Design review of a nanobody against an Adonisia turfae nucleotidyl transferase domain protein

The starting design is a nanobody (VHH) that sits on a largely hydrophobic patch of a polymerase nucleotidyl transferase domain-containing protein from Adonisia turfae CCMR0082. All structures and changes in binding described here come from computation, not measurement.

Target sequence: MSTLEYLRQEKRDEILALAEKHGISNVRIFGSVAREKDTPDSDVDFLINLQEGHGLFDWIHFKQDLEELLNLDIDVWPESNLKPYILPGILADAQPL

Starting nanobody: QVQLQESGGGLVQAGGSLRLSCTTSGLIDGSDLLSWFRQAPGEEREFVGAILVQFGFIDYADSVKGRFTISRDNAKNTFYLQMNSLKTEDTAVYYCAASNLRRIRPKSLPDYWGQGTQVTVSS

Predicted structure:
Amino acid sequence: MSTLEYLRQEKRDEILALAEKHGISNVRIFGSVAREKDTPDSDVDFLINLQEGHGLFDWIHFKQDLEELLNLDIDVWPESNLKPYILPGILADAQPL
Amino acid sequence: QVQLQESGGGLVQAGGSLRLSCTTSGLIDGSDLLSWFRQAPGEEREFVGAILVQFGFIDYADSVKGRFTISRDNAKNTFYLQMNSLKTEDTAVYYCAASNLRRIRPKSLPDYWGQGTQVTVSS
């Protein structure tokens, strides 16, 4: 089972529940995992949106909860804080859970 | 090891402004959270604000929102707290602090602390 399949098939509901808990929406996967070119050392890249009234500590706690849930190296990328010149490439790669 | 040194504290009249600096050394990278805390006499340390280095996420305690601004100068490895519209209740020792967020279960308190700098706001 690929990491992408694992996230989407086995962990999807738990990831989305953690996202909702922390005011996070639109959870997408991008990068090497989304392209299925990841290695055991690869980080899992999530692209997310922070809902109104949520910020830095919601991001921290979501990242920590994901790392505990998945036992994987996790990067969480907030769409609103990304530089405009890199966002189109990420969006082209991104796949919804 | 991360090392932190505050400067810029002093005596200022209410309504005035002061800028604190924190020089950082050691392992400061995108995963580090840089924070300001303060401690008034007889009180516990209170969170003031923080920046996540990677994305420039900034958050503030409600008591200082709109009056205090956090910024960073990457070229100088320096982290700032601009304090405007100061009140007597802002009187405290101010600490800069750092947390490395790559650990699975980071502590609720920062891992590294500076020595502190005194800010006194007179009426």

Numbering runs sequentially along each chain, not by an antibody scheme. The binder's Leu33 (CDR1) and its Leu52, Phe57 and Asp59 (CDR2) gather around the target's helical Leu56. Binder Leu52, Phe55, Phe57 and Leu101 (CDR3) surround target Trp59 on the same helix, and Phe55 extends to target Trp77, Pro78 and Leu82. From the framework, Phe47 rests against the target's own Phe57. Edits always refer to the binder, and each variant is built on and compared with the current lead, initially this design.

Following Phe57→Thr, the complex is predicted to be far less stable. The original ring touches target Leu50, Leu56, Trp59 and Asn81, while the variant has no reliable placement. Threonine is probably too short and polar to fill that space.

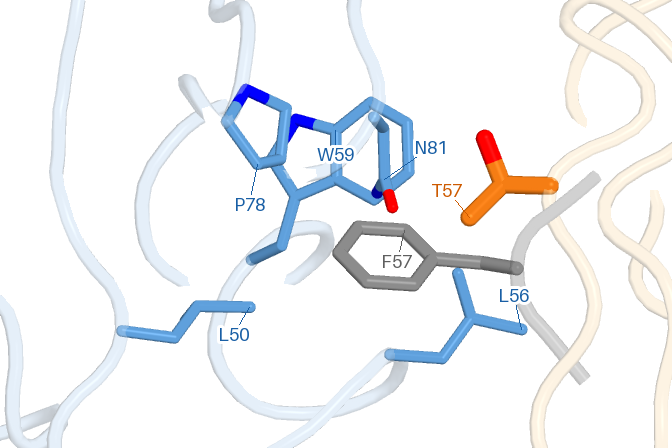
Phe57→Thr near target Leu50, Leu56, Trp59 and Asn81, with the old side chain gray, the new one orange and target residues blue. Here and below, any dashes link polar atoms that lie close in one sampled model; the text counts only contacts that most of the models share.

Leu52→Trp is a probable major impairment to predicted binding. This CDR2 leucine fits against target Leu56 and Trp59, and with tryptophan the binding arrangement becomes uncertain. The bulky indole may simply lack room.

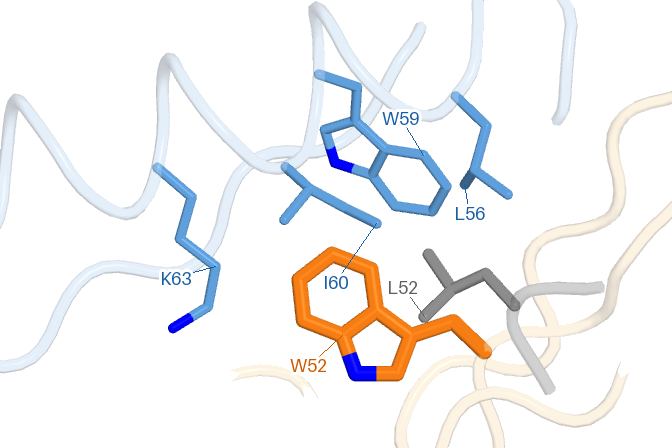
Leu52→Trp beside target Leu56, Trp59, Ile60 and Lys63.

Relative to the current lead, Ile104→Asn/Arg105→Tyr leaves the predicted association about the same. Position 104 gives up faint contact with target Gln64 and Glu67, and Tyr105 begins to graze Gln64. This part of CDR3 seems to bear little load, and the starting design stays in place.

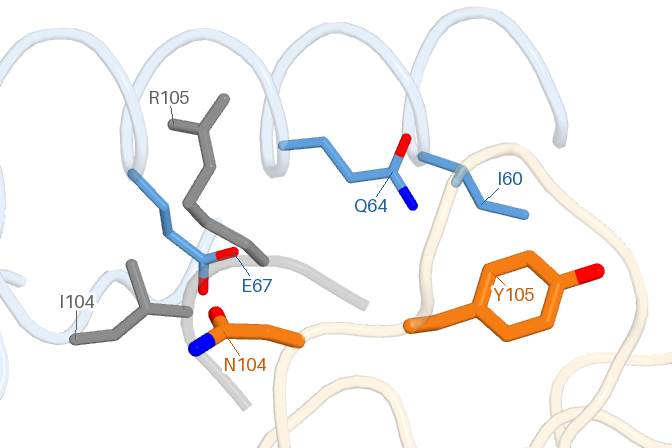
Ile104→Asn/Arg105→Tyr near target Ile60, Gln64 and Glu67, with the old binder overlaid on the new pose.

Introducing Leu33→Arg/Ala50→Tyr sharply lowers predicted affinity. Leu33 lies against target Leu56, which Ala50 in CDR2 just reaches, and the variant finds no dependable position. A charge beside that leucine or a large ring in place of a methyl group could each be responsible.

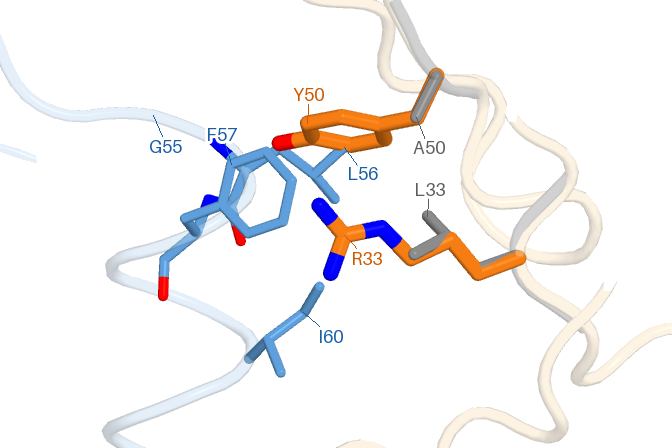
Leu33→Arg/Ala50→Tyr overlaid on the earlier pose, near target Gly55, Leu56, Phe57 and Ile60.

Predicted affinity following Phe55→Thr/Asp59→Tyr turns out much lower, and the variant's placement is unclear. Threonine is unlikely to span target Trp59, Trp77, Pro78 and Leu82 as Phe55 does, and tyrosine may crowd target Leu56 where Asp59 fits. The two effects cannot be separated.

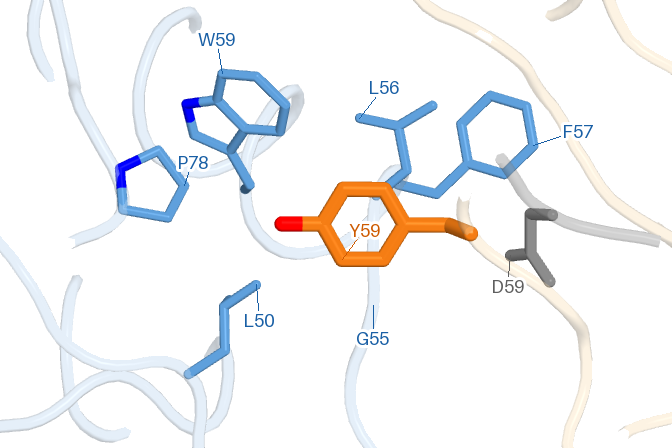
Asp59→Tyr near target Gly55, Leu56, Phe57 and Trp59.

The Leu33→Pro form is predicted to grip the target far less tightly, with no trustworthy arrangement of the two chains. Here position 33 changes alone. Proline probably forfeits the leucine's reach to target Leu56, and it may also distort the CDR1 backbone.

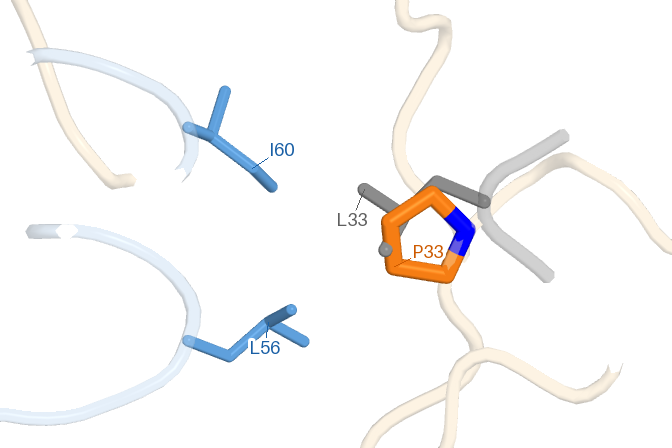
Leu33→Pro beside target Leu56 and Ile60.

Following Pro106→Tyr, the modelled complex is more stable. Proline only grazes target Gln64, whereas tyrosine brushes both His61 and Gln64. These light contacts hardly explain the gain, and releasing proline's constraint on CDR3 may contribute. This variant becomes the current lead.

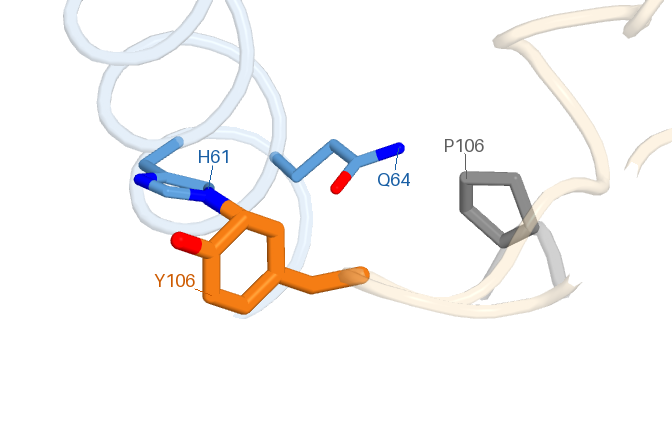
Pro106→Tyr near target His61 and Gln64, with the old binder overlaid on the new pose.

Gly56→Asn/Phe57→Met is a probable improvement in predicted binding. Asn56 lightly touches target Asn81, where glycine had no lasting contact. Met57 loses the ring's contact with target Leu50 but keeps Gly55, Leu56, Trp59 and Asn81, and binder Tyr106 settles more closely against target Gln64. A flexible hydrophobic chain may suit this space, although neither edit can be credited alone. Both are carried forward.

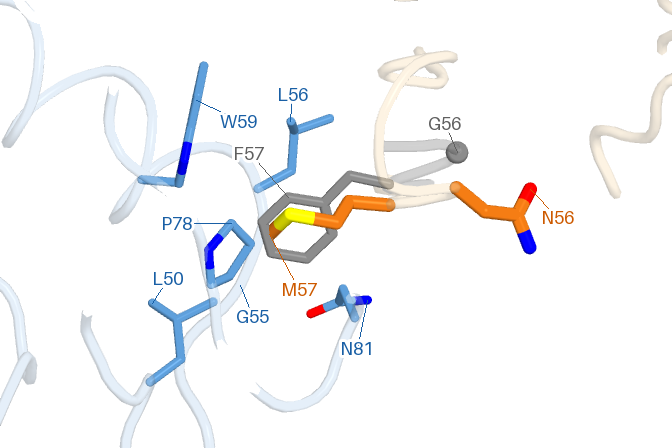
Gly56→Asn/Phe57→Met near target Leu50, Gly55, Leu56, Trp59 and Asn81.

Relative to the current lead, Phe55→Tyr greatly weakens the predicted association. Tyrosine keeps target Trp59, Trp77 and the backbone hydrogen bond to Asn81. It adds contact with Val76 and a hydrogen bond to Asp75, but loses Pro78 and Leu82. Elsewhere, binder Leu101 gains target Ile60, while binder Asp59 and Tyr106 lose their close fit to target Phe57 and Gln64, respectively. The hydroxyl seems to draw the ring out of its hydrophobic seat, at a cost the new bond does not repay.

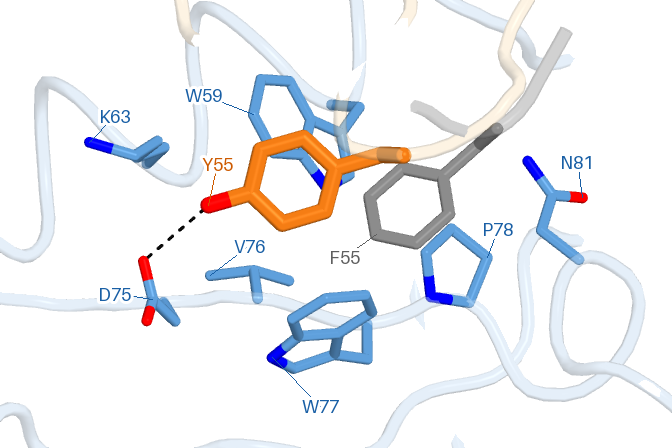
Phe55→Tyr among target Trp59, Asp75, Val76, Trp77, Pro78 and Asn81.

Introducing Met57→Tyr/Tyr106→Gln lowers predicted affinity severely and leaves the binding geometry unresolved. Met57 had been lying against target Gly55, Leu56, Trp59 and Asn81, and Tyr106 against His61 and Gln64. A hydroxyl may be unwelcome at 57, where phenylalanine was accommodated, but losing the ring at 106 could matter too.

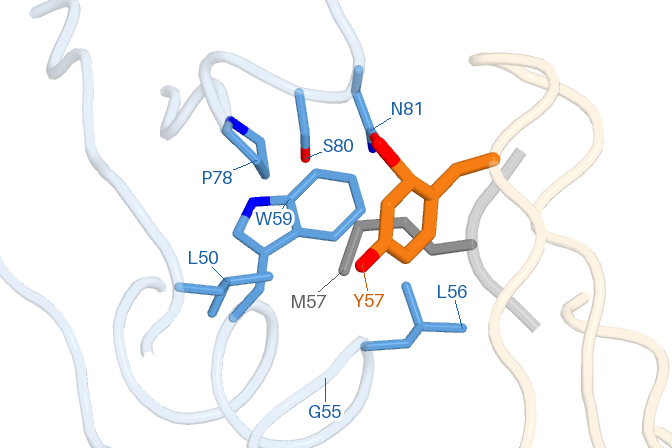
Met57→Tyr near target Leu50, Gly55, Leu56, Trp59 and Asn81.

Predicted affinity following Gln54→Arg/Ser108→Asn turns out higher. In CDR2, Gln54 only skims target Trp77, whereas arginine forms a salt bridge with Asp75 on the same strand. Position 108 in CDR3 makes no persistent contact before or after. The charge pair is the likelier cause, though it is not tested alone, and both edits join the current lead.

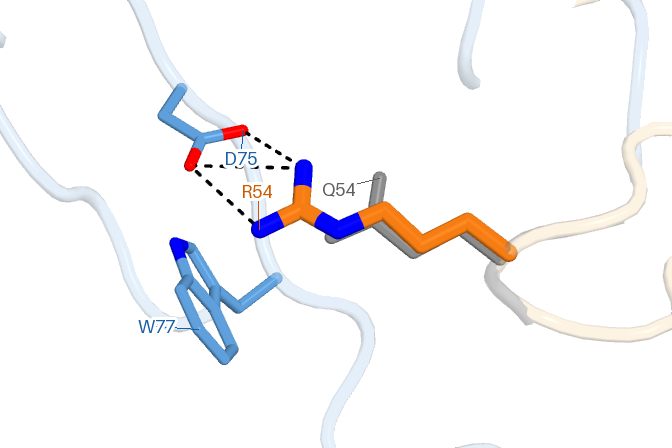
Gln54→Arg beside target Asp75 and Trp77.

The Arg103→Thr/Ile104→Arg form is predicted to grip about as tightly as the current lead. Both original residues graze target Glu67, and Thr103 grazes Lys63 as well. Arg104 lies along target Asn71, Leu72 and Asp73, hydrogen bonding to the side chain and backbone of Asn71 and forming a salt bridge with Asp73. These additions bring no net gain, and the pair is not kept.

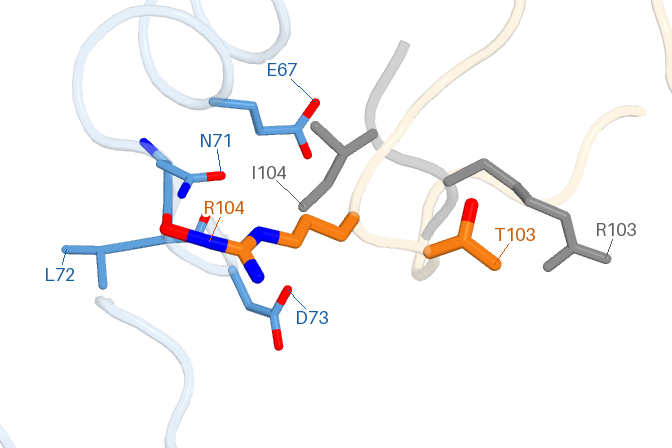
Arg103→Thr/Ile104→Arg near target Glu67, Asn71, Leu72 and Asp73, with the old binder overlaid on the new pose.

Following Asn100→Asp/Ile104→Arg, the modelled complex is about equally stable. Position 100 in CDR3 stays clear of the target, while Arg104 again bonds to target Asn71 and Asp73 and rests against Glu67 and Leu72. Polar bonds at this edge may do little more than replace bonds to water. Neither edit is retained.

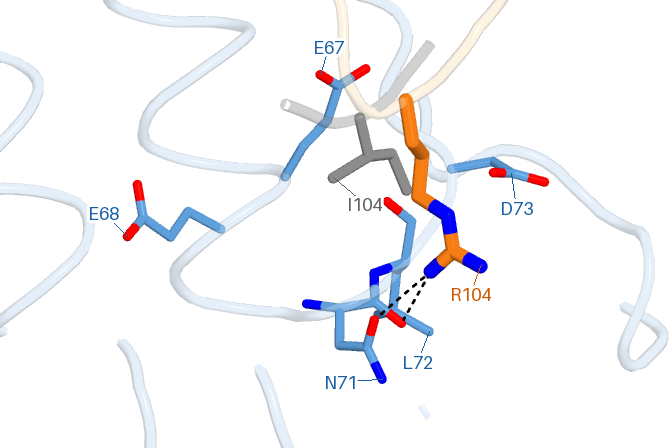
Ile104→Arg near target Glu67, Asn71, Leu72 and Asp73.

Leu52→Phe/Tyr106→Trp is a probable impairment to predicted binding. Phe52 touches target Leu56 and Trp59 just as leucine does, and position 106 trades light contact with target Gln64 for closer contact with target Phe57. Crowding at 52 would agree with the earlier tryptophan result, but the relocated ring at 106 is also a candidate.

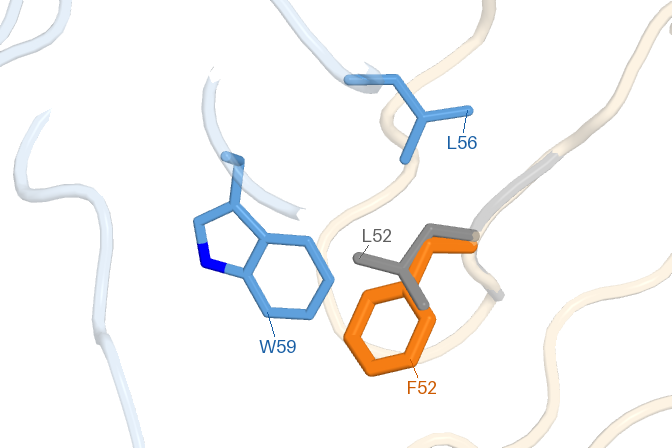
Leu52→Phe beside target Leu56 and Trp59.

Relative to the current lead, Arg54→Lys/Ser99→Gly weakens the predicted association. Lysine preserves the salt bridge to target Asp75 and adds contact with Trp77, while position 99 has no regular target contact in either form. The contacts do not explain the loss, though glycine might loosen the base of CDR3.

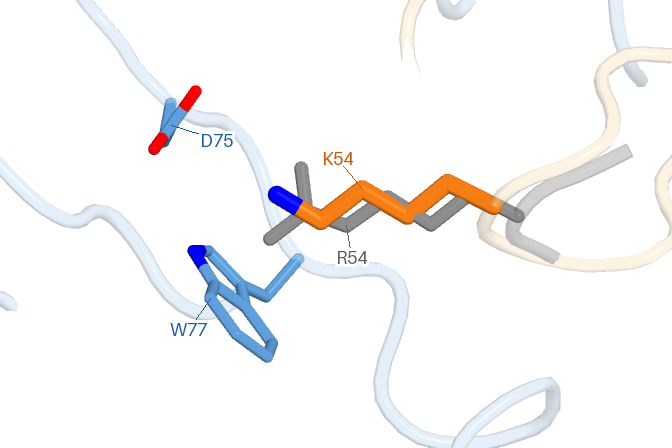
Arg54→Lys beside target Asp75 and Trp77.

Introducing Arg105→Lys keeps predicted affinity roughly where it is. Both side chains are long and positive, and both only brush target Gln64, so little change is unsurprising. The current lead keeps its arginine.

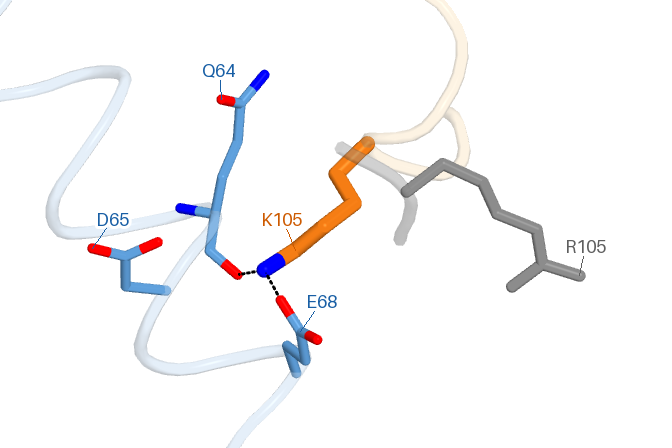
Arg105→Lys near target Gln64, Asp65 and Glu68.

Predicted affinity following Arg54→Lys/Ile104→His turns out essentially unchanged. Lys54 again pairs with target Asp75 and leans on Trp77, His104 skims Gln64 as well as Glu67, and binder Phe55 picks up target Val76. Lysine thus looks acceptable at 54, which points to Gly99 in the earlier loss without proving it. These edits are not carried forward.

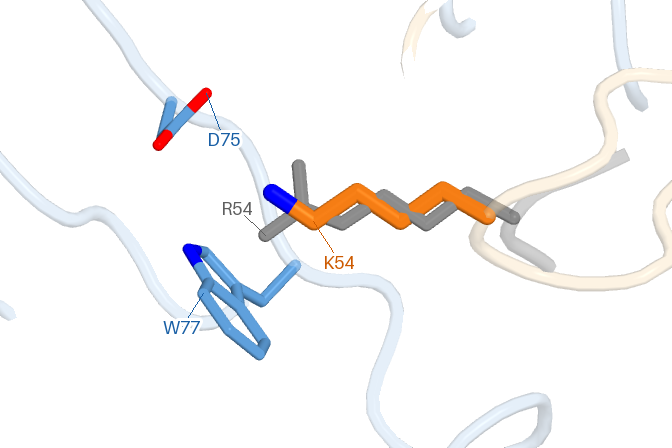
Arg54→Lys with target Asp75 and Trp77.

The Leu52→Ala/Arg54→Lys form is predicted to grip less tightly. Lys54 makes the same contacts with target Asp75 and Trp77 as before, but Ala52 touches only target Trp59 and no longer reaches Leu56. Since lysine was tolerated in another pairing, a gap left by alanine is the more plausible cause.

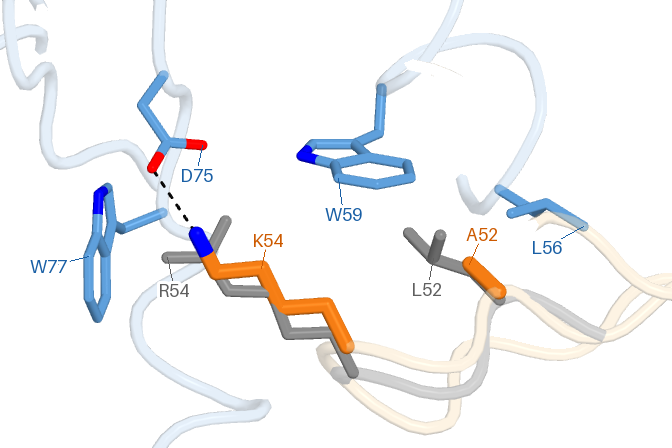
Leu52→Ala/Arg54→Lys near target Leu56, Trp59, Asp75 and Trp77.

Following Ile58→Leu, the complex is predicted to be about as stable as before. Neither isomer at this CDR2 position makes sustained contact with the target, and the current lead is retained.

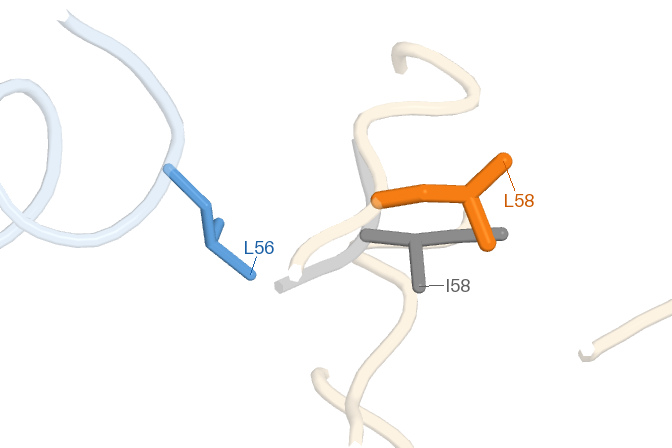
Ile58→Leu near target Leu56.

The best design overall carries Gln54→Arg/Gly56→Asn/Phe57→Met/Pro106→Tyr/Ser108→Asn. It is predicted to bind far better than the starting design, and its interface is modelled with confidence.

Final nanobody: QVQLQESGGGLVQAGGSLRLSCTTSGLIDGSDLLSWFRQAPGEEREFVGAILVRFNMIDYADSVKGRFTISRDNAKNTFYLQMNSLKTEDTAVYYCAASNLRRIRYKNLPDYWGQGTQVTVSS

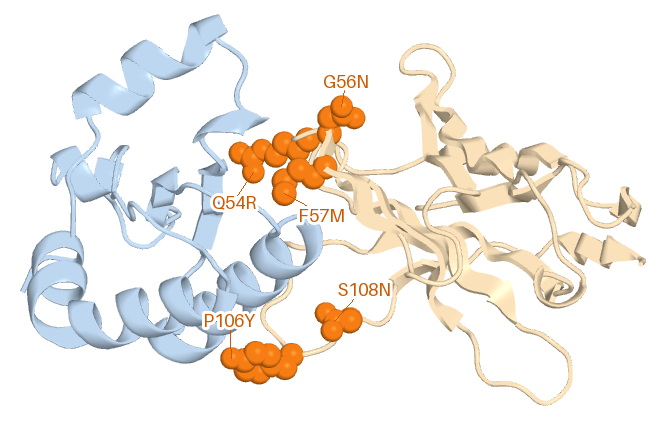
The whole final complex, with the target pale blue, the binder pale orange and the side chains that differ from the start as orange spheres.

The predictions favor a closely fitted hydrophobic surface around the target's Leu56 and Trp59. On the binder, that means leucine at 33, against target Leu56 and Ile60, and leucine at 52, where variants with larger or smaller side chains all fare worse. Position 55 is best served by phenylalanine, spanning target Trp59, Trp77, Pro78 and Leu82 while its backbone bonds to Asn81. Position 57 suits a sizeable nonpolar side chain, preferably methionine paired with Asn56. Binder Phe47 and Asp59 cover target Phe57, binder Leu101 lies against target Trp59 and Ile60, and the backbones of Leu101 and Lys107 bond to target Lys63 and Gln64, respectively, although only Asp59 among these is ever varied.

Around that core, the predictions favor a positive side chain at binder position 54, facing target Asp75, and tyrosine at 106, near target His61 and Gln64. Binder positions 58, 100 and 103 to 105 tolerate the changes tried but offer no gain, even with new polar bonds. The edits to avoid are proline at 33, tryptophan at 52, tyrosine at 55 and threonine at 57. Glycine at 99, and added bulk or charge around target Leu56, are also suspect, though that evidence comes largely from paired edits.